The target was the type III-B CRISPR module-associated protein Cmr5 from Teredinibacter turnerae.

Target sequence: MTQAIAQQQNQKRAASALKWLQDNKRTQFSSELKPKSAQFPVMIHSAGLGQACAFYKSRENGTAEKALYEKLSRWLTQEMDEPIYANTPTGQSDLLAAITTSSQDKYRLAQIEAQAYLFWIKHLAKAELAGSET

Starting minibinder: DEFEVLRERLLSYKESFEVEDESNYDEAVELVIEAGKKSDDLEEVRRLVNARRAEVEDPELQELISNLFVLYAVFRDRYLAEQAAQ

Predicted starting complex, target first:
């Protein structure tokens, strides 16, 4: 029973990641998506979700880092079933803002979910971006 | 045949997974595909895959079976949708 629910959630993560990669295969930053998507979960592991997100968010619009941050932010605050950081009373829908105003328990859940989501981005990126020419 | 298309699609991700033993990846793909051949019902395929995964001792193979079943489910849905659009 619990396995089936966890696997269904994981299916939604993978489907979302796949679509996002396909939607972005022709962007100017697409060549950076493979290395930057591989680096994001490593940075979360070594420095924590907050610092990794601050670094990725700090990059300029149009970079792979910024795009990855924005996608992760949308997933955790809006797109996943039962978002960990649902819209705040003040309208905060940005992940980094939500982290700074929310409990440590939600932060721990968010870090686990971020790793689960970025797993699919990382592992799908190489094949999806290489296969876009065909 | 649809299972050859699905097998090839699943195999295309082997290099992006950081597997210690590449034969584990191939074994996980075949396990999932063989389960998928036994039923059109995804929930039955999930049960078959999970039963086989419970018998596996290698943690890398266990994890690959779980992840490749997820990809199988995603790609099967897309394959069926593409066929329906014809």
């Amino acid at each position: 029973m619990t396995q089936a629910i966890a696997q269904q959630q994981n299916q939604k993560r993978a489907a979302s990641a796949l679509k996002w990669l396909q939607d972005n295969k022709r962007t100017q930053f697409s060549s950076e998506l493979k290395p930057k998507s591989a680096q994001f979960p490593v940075m979360i592991h070594s420095a924590g979700l907050g610092q990794a997100c601050a670094f990725y968010k700090s990059r300029e619009n149009g970079t792979a880092e910024k795009a990855l941050y924005e996608k992760l932010s949308r997933w955790l605050t809006q797109e996943m079933d039962e978002p960990i950081y649902a819209n705040t009373p003040t309208g905060q829908s940005d992940l980094l803002a939500a982290i700074t105003t929310s409990s440590q328990d939600k932060y721990r859940l968010a870090q686990i979910e971020a790793q689960a989501y970025l797993f699919w981005i990382k592992h799908l990126a190489k094949a999806e971006l290489a296969g876009s020419e065909t | 045949d649809e299972f050859e298309v699905l097998r090839e699609r699943l195999l295309s991700y082997k290099e992006s997974f950081e597997v210690e033993d590449e034969s584990n990846y191939d074994e996980a793909v075949e396990l999932v595909i063989e389960a998928g051949k036994k039923s059109d019902d995804l929930e039955e395929v999930r049960r078959l895959v999970n039963a086989r995964r419970a018998e596996v001792e290698d943690p890398e193979l266990q994890e690959l079976i779980s992840n490749l079943f997820v990809l199988y489910a995603v790609f099967r849905d897309r394959y069926l949708a593409e066929q329906a659009a014809q």

Every structure and binding outcome described here was predicted by computation rather than measured.

The first mutant was S16N+N67M+R78F. Binder Ser16 had touched target His123 and Lys126, hydrogen-bonding to the former's backbone; binder Asn67 lay against target Phe119 and Trp120; and binder Arg78 met target Leu18 and bonded to Gln22. The predicted effect on binding was negative. Both hydrogen bonds and the contact between position 67 and Trp120 disappeared, and any of these losses may have mattered.

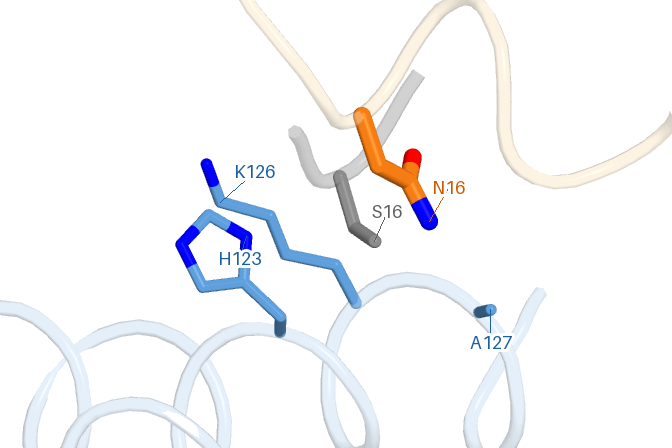
S16N beside target His123, Lys126 and Ala127, with the old side chain gray, the new one orange and the target blue. In every panel, a dashed line is a polar contact in that particular model; the text counts only contacts that most of the models share.

S16A+R76S changed the same serine and the binder's Arg76, which had no steady target contact. Predicted binding went up, and this mutant became the baseline. Ala16 kept target Lys126 but gave up His123, so that hydrogen bond seemed dispensable. Alanine's preference for helices may have helped, although neither edit was tested alone.

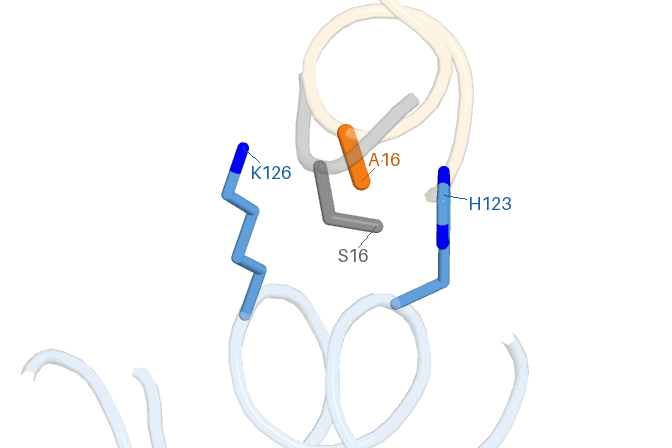
S16A beside target His123 and Lys126.

R46E replaced a helix 3 arginine that rested on target Ala4 and Gln7 and hydrogen-bonded to Gln11. The model expected greatly diminished binding. The glutamate touched only Gln7, probably because it lacked arginine's reach and hydrogen-bond donors.

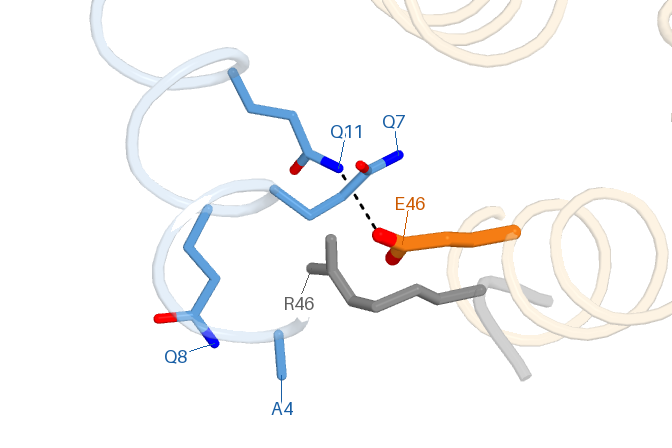
R46E among target Ala4, Gln7, Gln8 and Gln11.

In F3N+R53I+S66N, binder Phe3 had no lasting target contact, while binder Arg53 and Ser66 grazed target Gln3 and Gln7, respectively. This form was predicted to grip far more tightly and became the baseline. Ile53 settled against Gln3, Asn66 hydrogen-bonded to Gln7, and the binder's Phe69 and Val70 also reached Gln7. A closer fit to this glutamine-rich helix plausibly contributed, but no single edit could be credited.

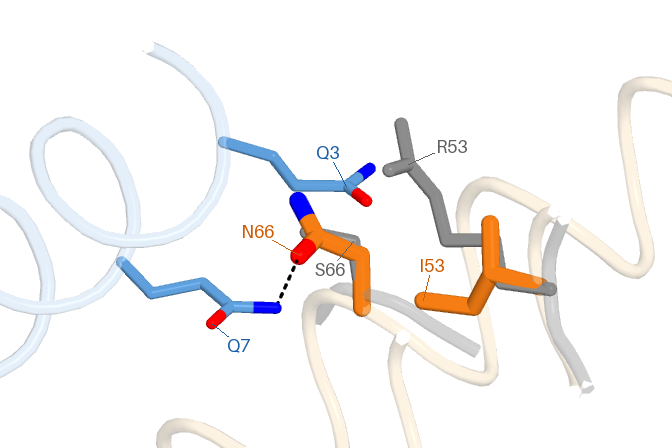
R53I and S66N beside target Gln3 and Gln7.

F69T removed the helix 4 ring that now leaned on target Gln7. The predicted effect was positive, and the edit joined the baseline. Thr69 only brushed Gln7, but the binder's Glu43 gained a hydrogen bond to target Gln8, which binder Arg46 now touched too. Removing bulk may have let helix 3 sit more favorably.

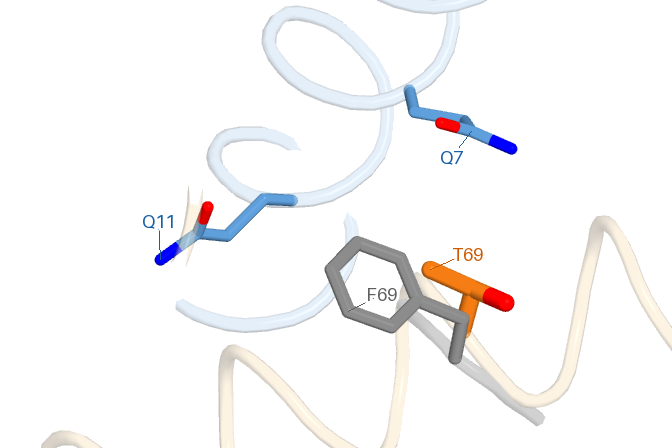
F69T near target Gln7 and Gln11.

Y13W enlarged a helix 1 tyrosine that lay against target Leu124, Ala127 and Glu128 and hydrogen-bonded to the glutamate. Computed binding fell sharply. Tryptophan kept the nonpolar contacts but lost Glu128, as did the binder's Arg9, which had formed a salt bridge there. Tyrosine's size and hydroxyl apparently suited this partly charged patch.

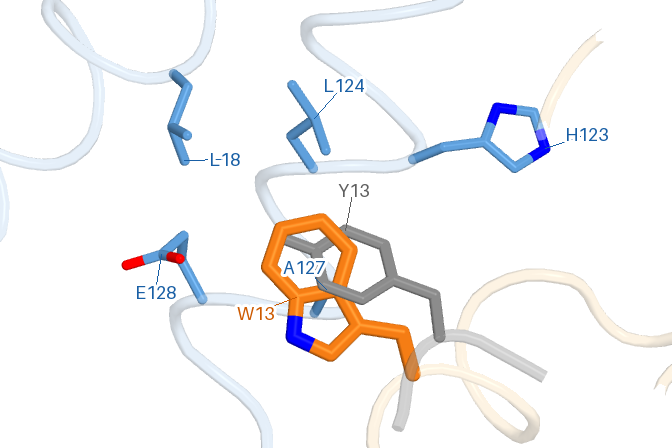
Y13W among target Leu124, Ala127 and Glu128.

E43Y replaced the binder glutamate that bonded to target Gln8. The model expected much weaker binding. Tyr43 rested on target Ala4 instead, suggesting that contact with a small methyl group was a poor substitute for the polar pairing.

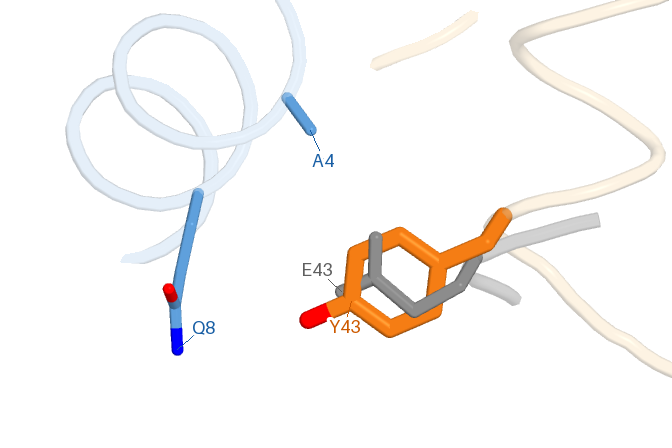
E43Y beside target Ala4 and Gln8.

E20P altered a binder loop residue with no steady target contact. This form was predicted to hold about as tightly as the baseline and was not kept. Proline made no contact either, and the loop seemed to tolerate its rigidity.

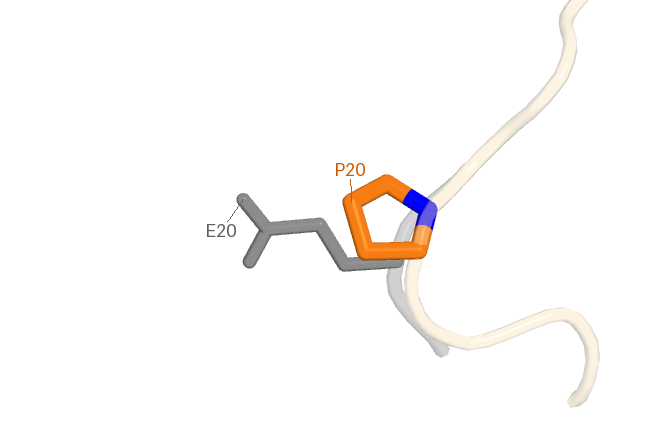
E20P, with no target residue close enough to be drawn.

R9M+L42F changed the binder arginine paired with target Glu128 and a binder leucine that skimmed target Gln11. The predicted effect was strongly negative. Phe42 made fuller contact with Gln11, but Met9 lost touch with the target, and binder Tyr13 no longer packed against Glu128. The missing salt bridge was a likely cause, though the added ring could have shared the blame.

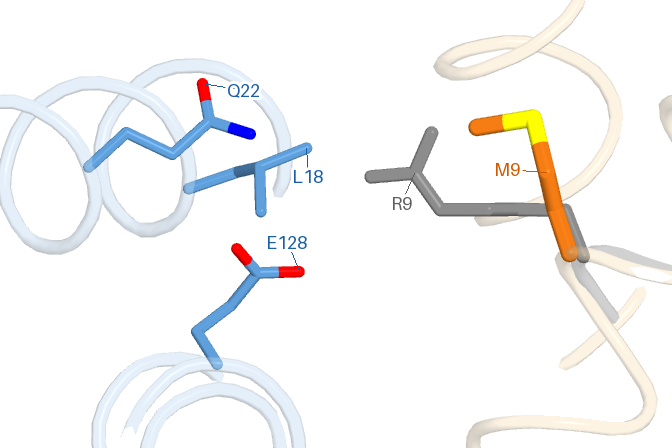
R9M near target Leu18, Gln22 and Glu128.

L71E put an acid in place of the helix 4 leucine that sat against target Trp120. Predicted binding dropped steeply. No reliable bound structure emerged, plausibly because burying a charge against this hydrophobic surface was too costly.

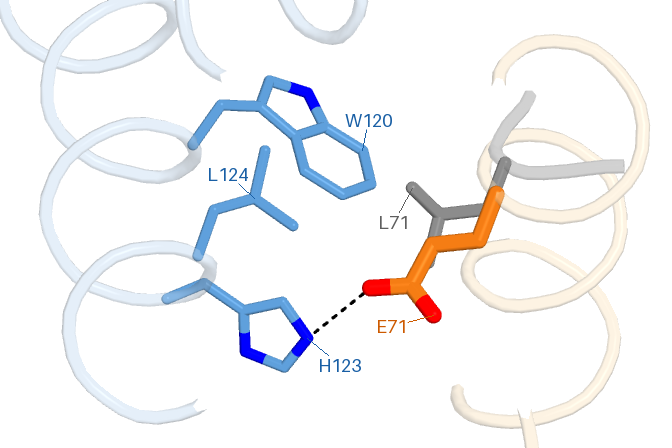
L71E near target Trp120, His123 and Leu124.

In V5A+A16S+D77Q, binder Val5 had no steady contact, binder Ala16 touched target Lys126 and Ala127, and binder Asp77 hydrogen-bonded to target Gln11. The model expected greatly reduced binding. Gln77 preserved its bond, while Ser16 recovered the bond to target His123 but left Lys126 and Ala127. That exchange may have been unfavorable, although the edits were not separated.

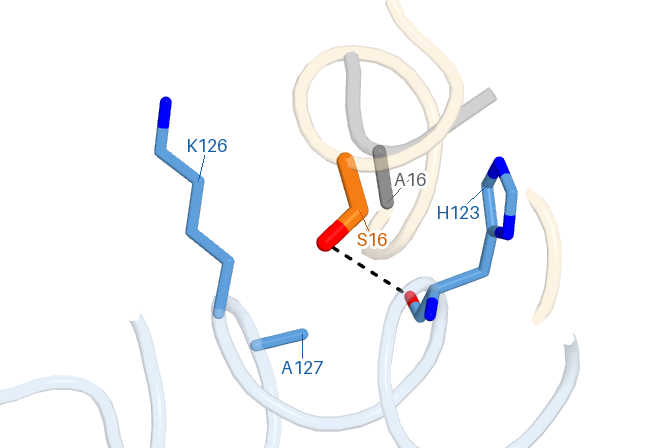
A16S beside target His123, Lys126 and Ala127.

V70Q changed a binder valine nestled among target Gln7, Asn10, Gln11 and Trp120. This form was predicted to bind far less tightly. The model could not place it with confidence, suggesting that the enclosed site had little room for a longer, polar side chain.

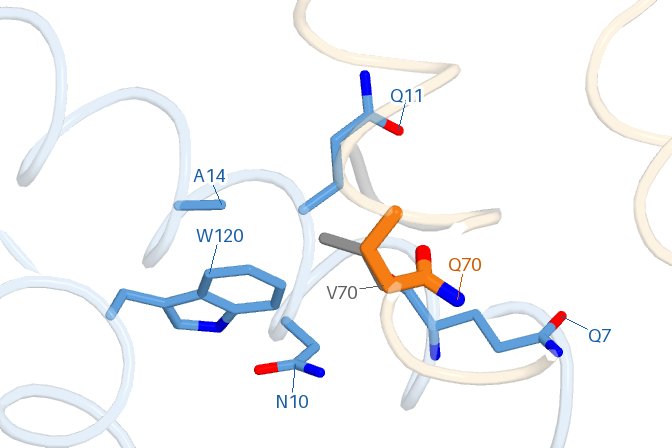
V70Q among target Gln7, Asn10, Gln11, Ala14 and Trp120.

A16L+V70I enlarged that valine and the binder alanine facing target Lys126 and Ala127, keeping both hydrophobic. The predicted effect was strongly negative. Again no dependable binding mode was found. Crowding at either site could have been responsible.

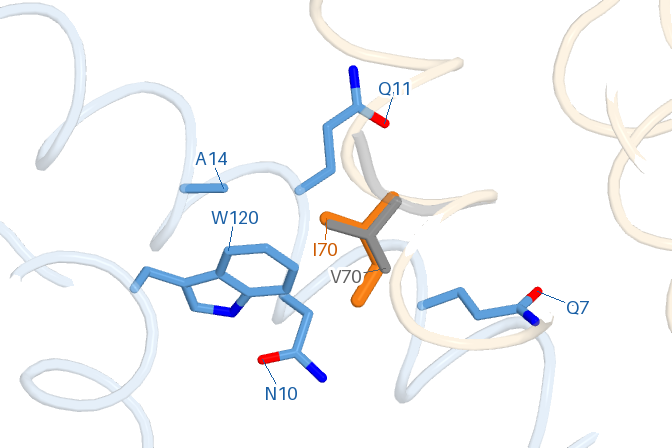
V70I laid onto the baseline's pose, among target Gln7, Asn10, Gln11, Ala14 and Trp120.

F75Y added a hydroxyl to a helix 4 ring that lay just within reach of target Leu18. Computed binding stayed essentially flat, and the baseline was retained. Tyr75 leaned on Leu18 and hydrogen-bonded to target Glu128, while binder Tyr13 lost its packing on that glutamate. The gain and loss may have cancelled.

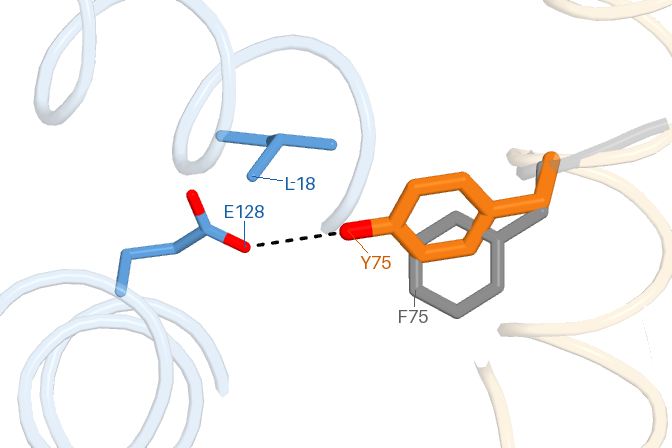
F75Y beside target Leu18 and Glu128.

In E15W+A16Y+R46H, binder Glu15 had grazed target Lys126, binder Ala16 touched Lys126 and Ala127, and binder Arg46 engaged target Gln8 and Gln11. The model expected severely diminished binding. Trp15 found no steady partner, although Tyr16 extended to target Ala130 and bonded through its backbone to target His123. His46 touched only target Gln7, as Glu46 had, again pointing to a need for arginine's reach without isolating it.

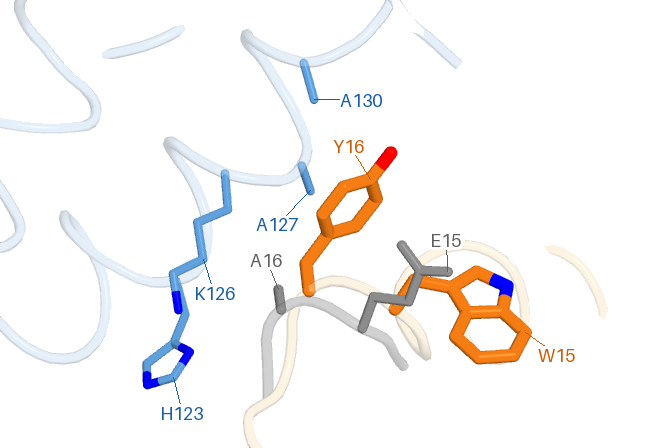
A16Y and E15W near target His123, Lys126, Ala127 and Ala130.

E15R+F17Y+L71K changed the binder's Glu15, Phe17 and Leu71, which lay beside target Lys126, His123 and Trp120, respectively. This form was predicted to grip far more weakly. Its placement was too uncertain to assign contacts. Given the result of L71E, a charge at position 71 was a reasonable suspect, though the other edits may have contributed.

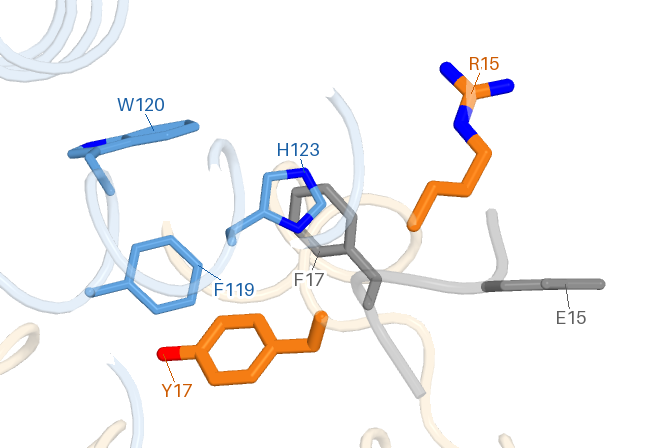
F17Y and E15R near target Phe119, Trp120 and His123.

A16M lengthened only the binder alanine against target Lys126 and Ala127. The predicted effect was strongly negative. Methionine kept both contacts, but the binder's Arg9 lost its salt bridge to target Glu128 and binder Tyr13 lost its packing there. The extra bulk probably displaced helix 1, consistent with the poor showing of mutants carrying asparagine, leucine or tyrosine here.

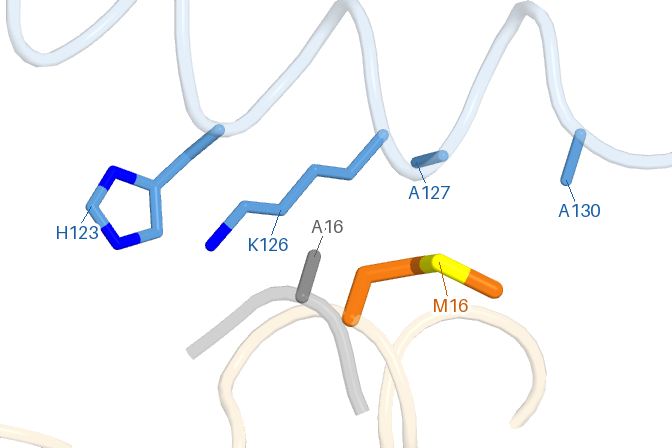
A16M beside target His123, Lys126, Ala127 and Ala130.

The best design was therefore the baseline carrying F3N+S16A+R53I+S66N+F69T+R76S. It had a confidently modelled interface and was predicted to bind far better than the starting minibinder.

Final sequence: DENEVLRERLLSYKEAFEVEDESNYDEAVELVIEAGKKSDDLEEVRRLVNARIAEVEDPELQELINNLTVLYAVFSDRYLAEQAAQ

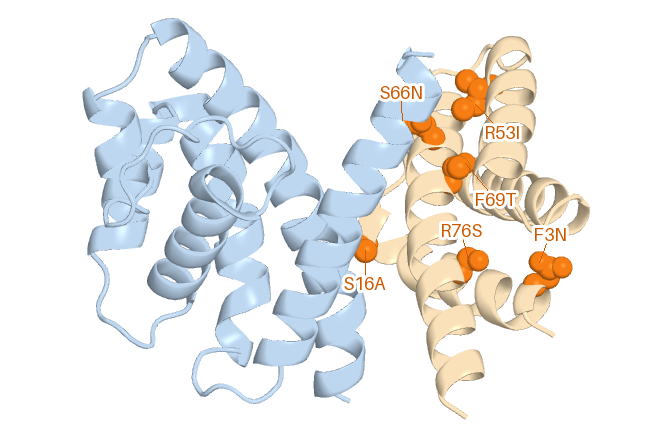
The final complex, with the target pale blue, the binder pale orange and the side chains that differ from the start as orange spheres.

Overall, the predictions favored a compact hydrophobic center, with binder Val70 and Leu71 against target Trp120. Glutamine at position 70 and glutamate at position 71 each undermined the modelled complex, and even isoleucine at 70 was suspect.

Along the target's glutamine-rich helix, they favored hydrogen-bonding partners: binder Glu43 for Gln8, the long Arg46 for Gln11 and, with less direct evidence, Asn66 for Gln7. Threonine was preferred to phenylalanine at binder position 69, while a ring at 43 or a shorter side chain at 46 fared badly.

At the target's C-terminal helix, they favored binder Tyr13 and probably Arg9 engaging Glu128, with a small alanine at position 16 against Lys126 and Ala127. Bulk at 16 and tryptophan at 13 were best avoided. Additional contacts brought no predicted benefit when they came at the expense of those to Glu128.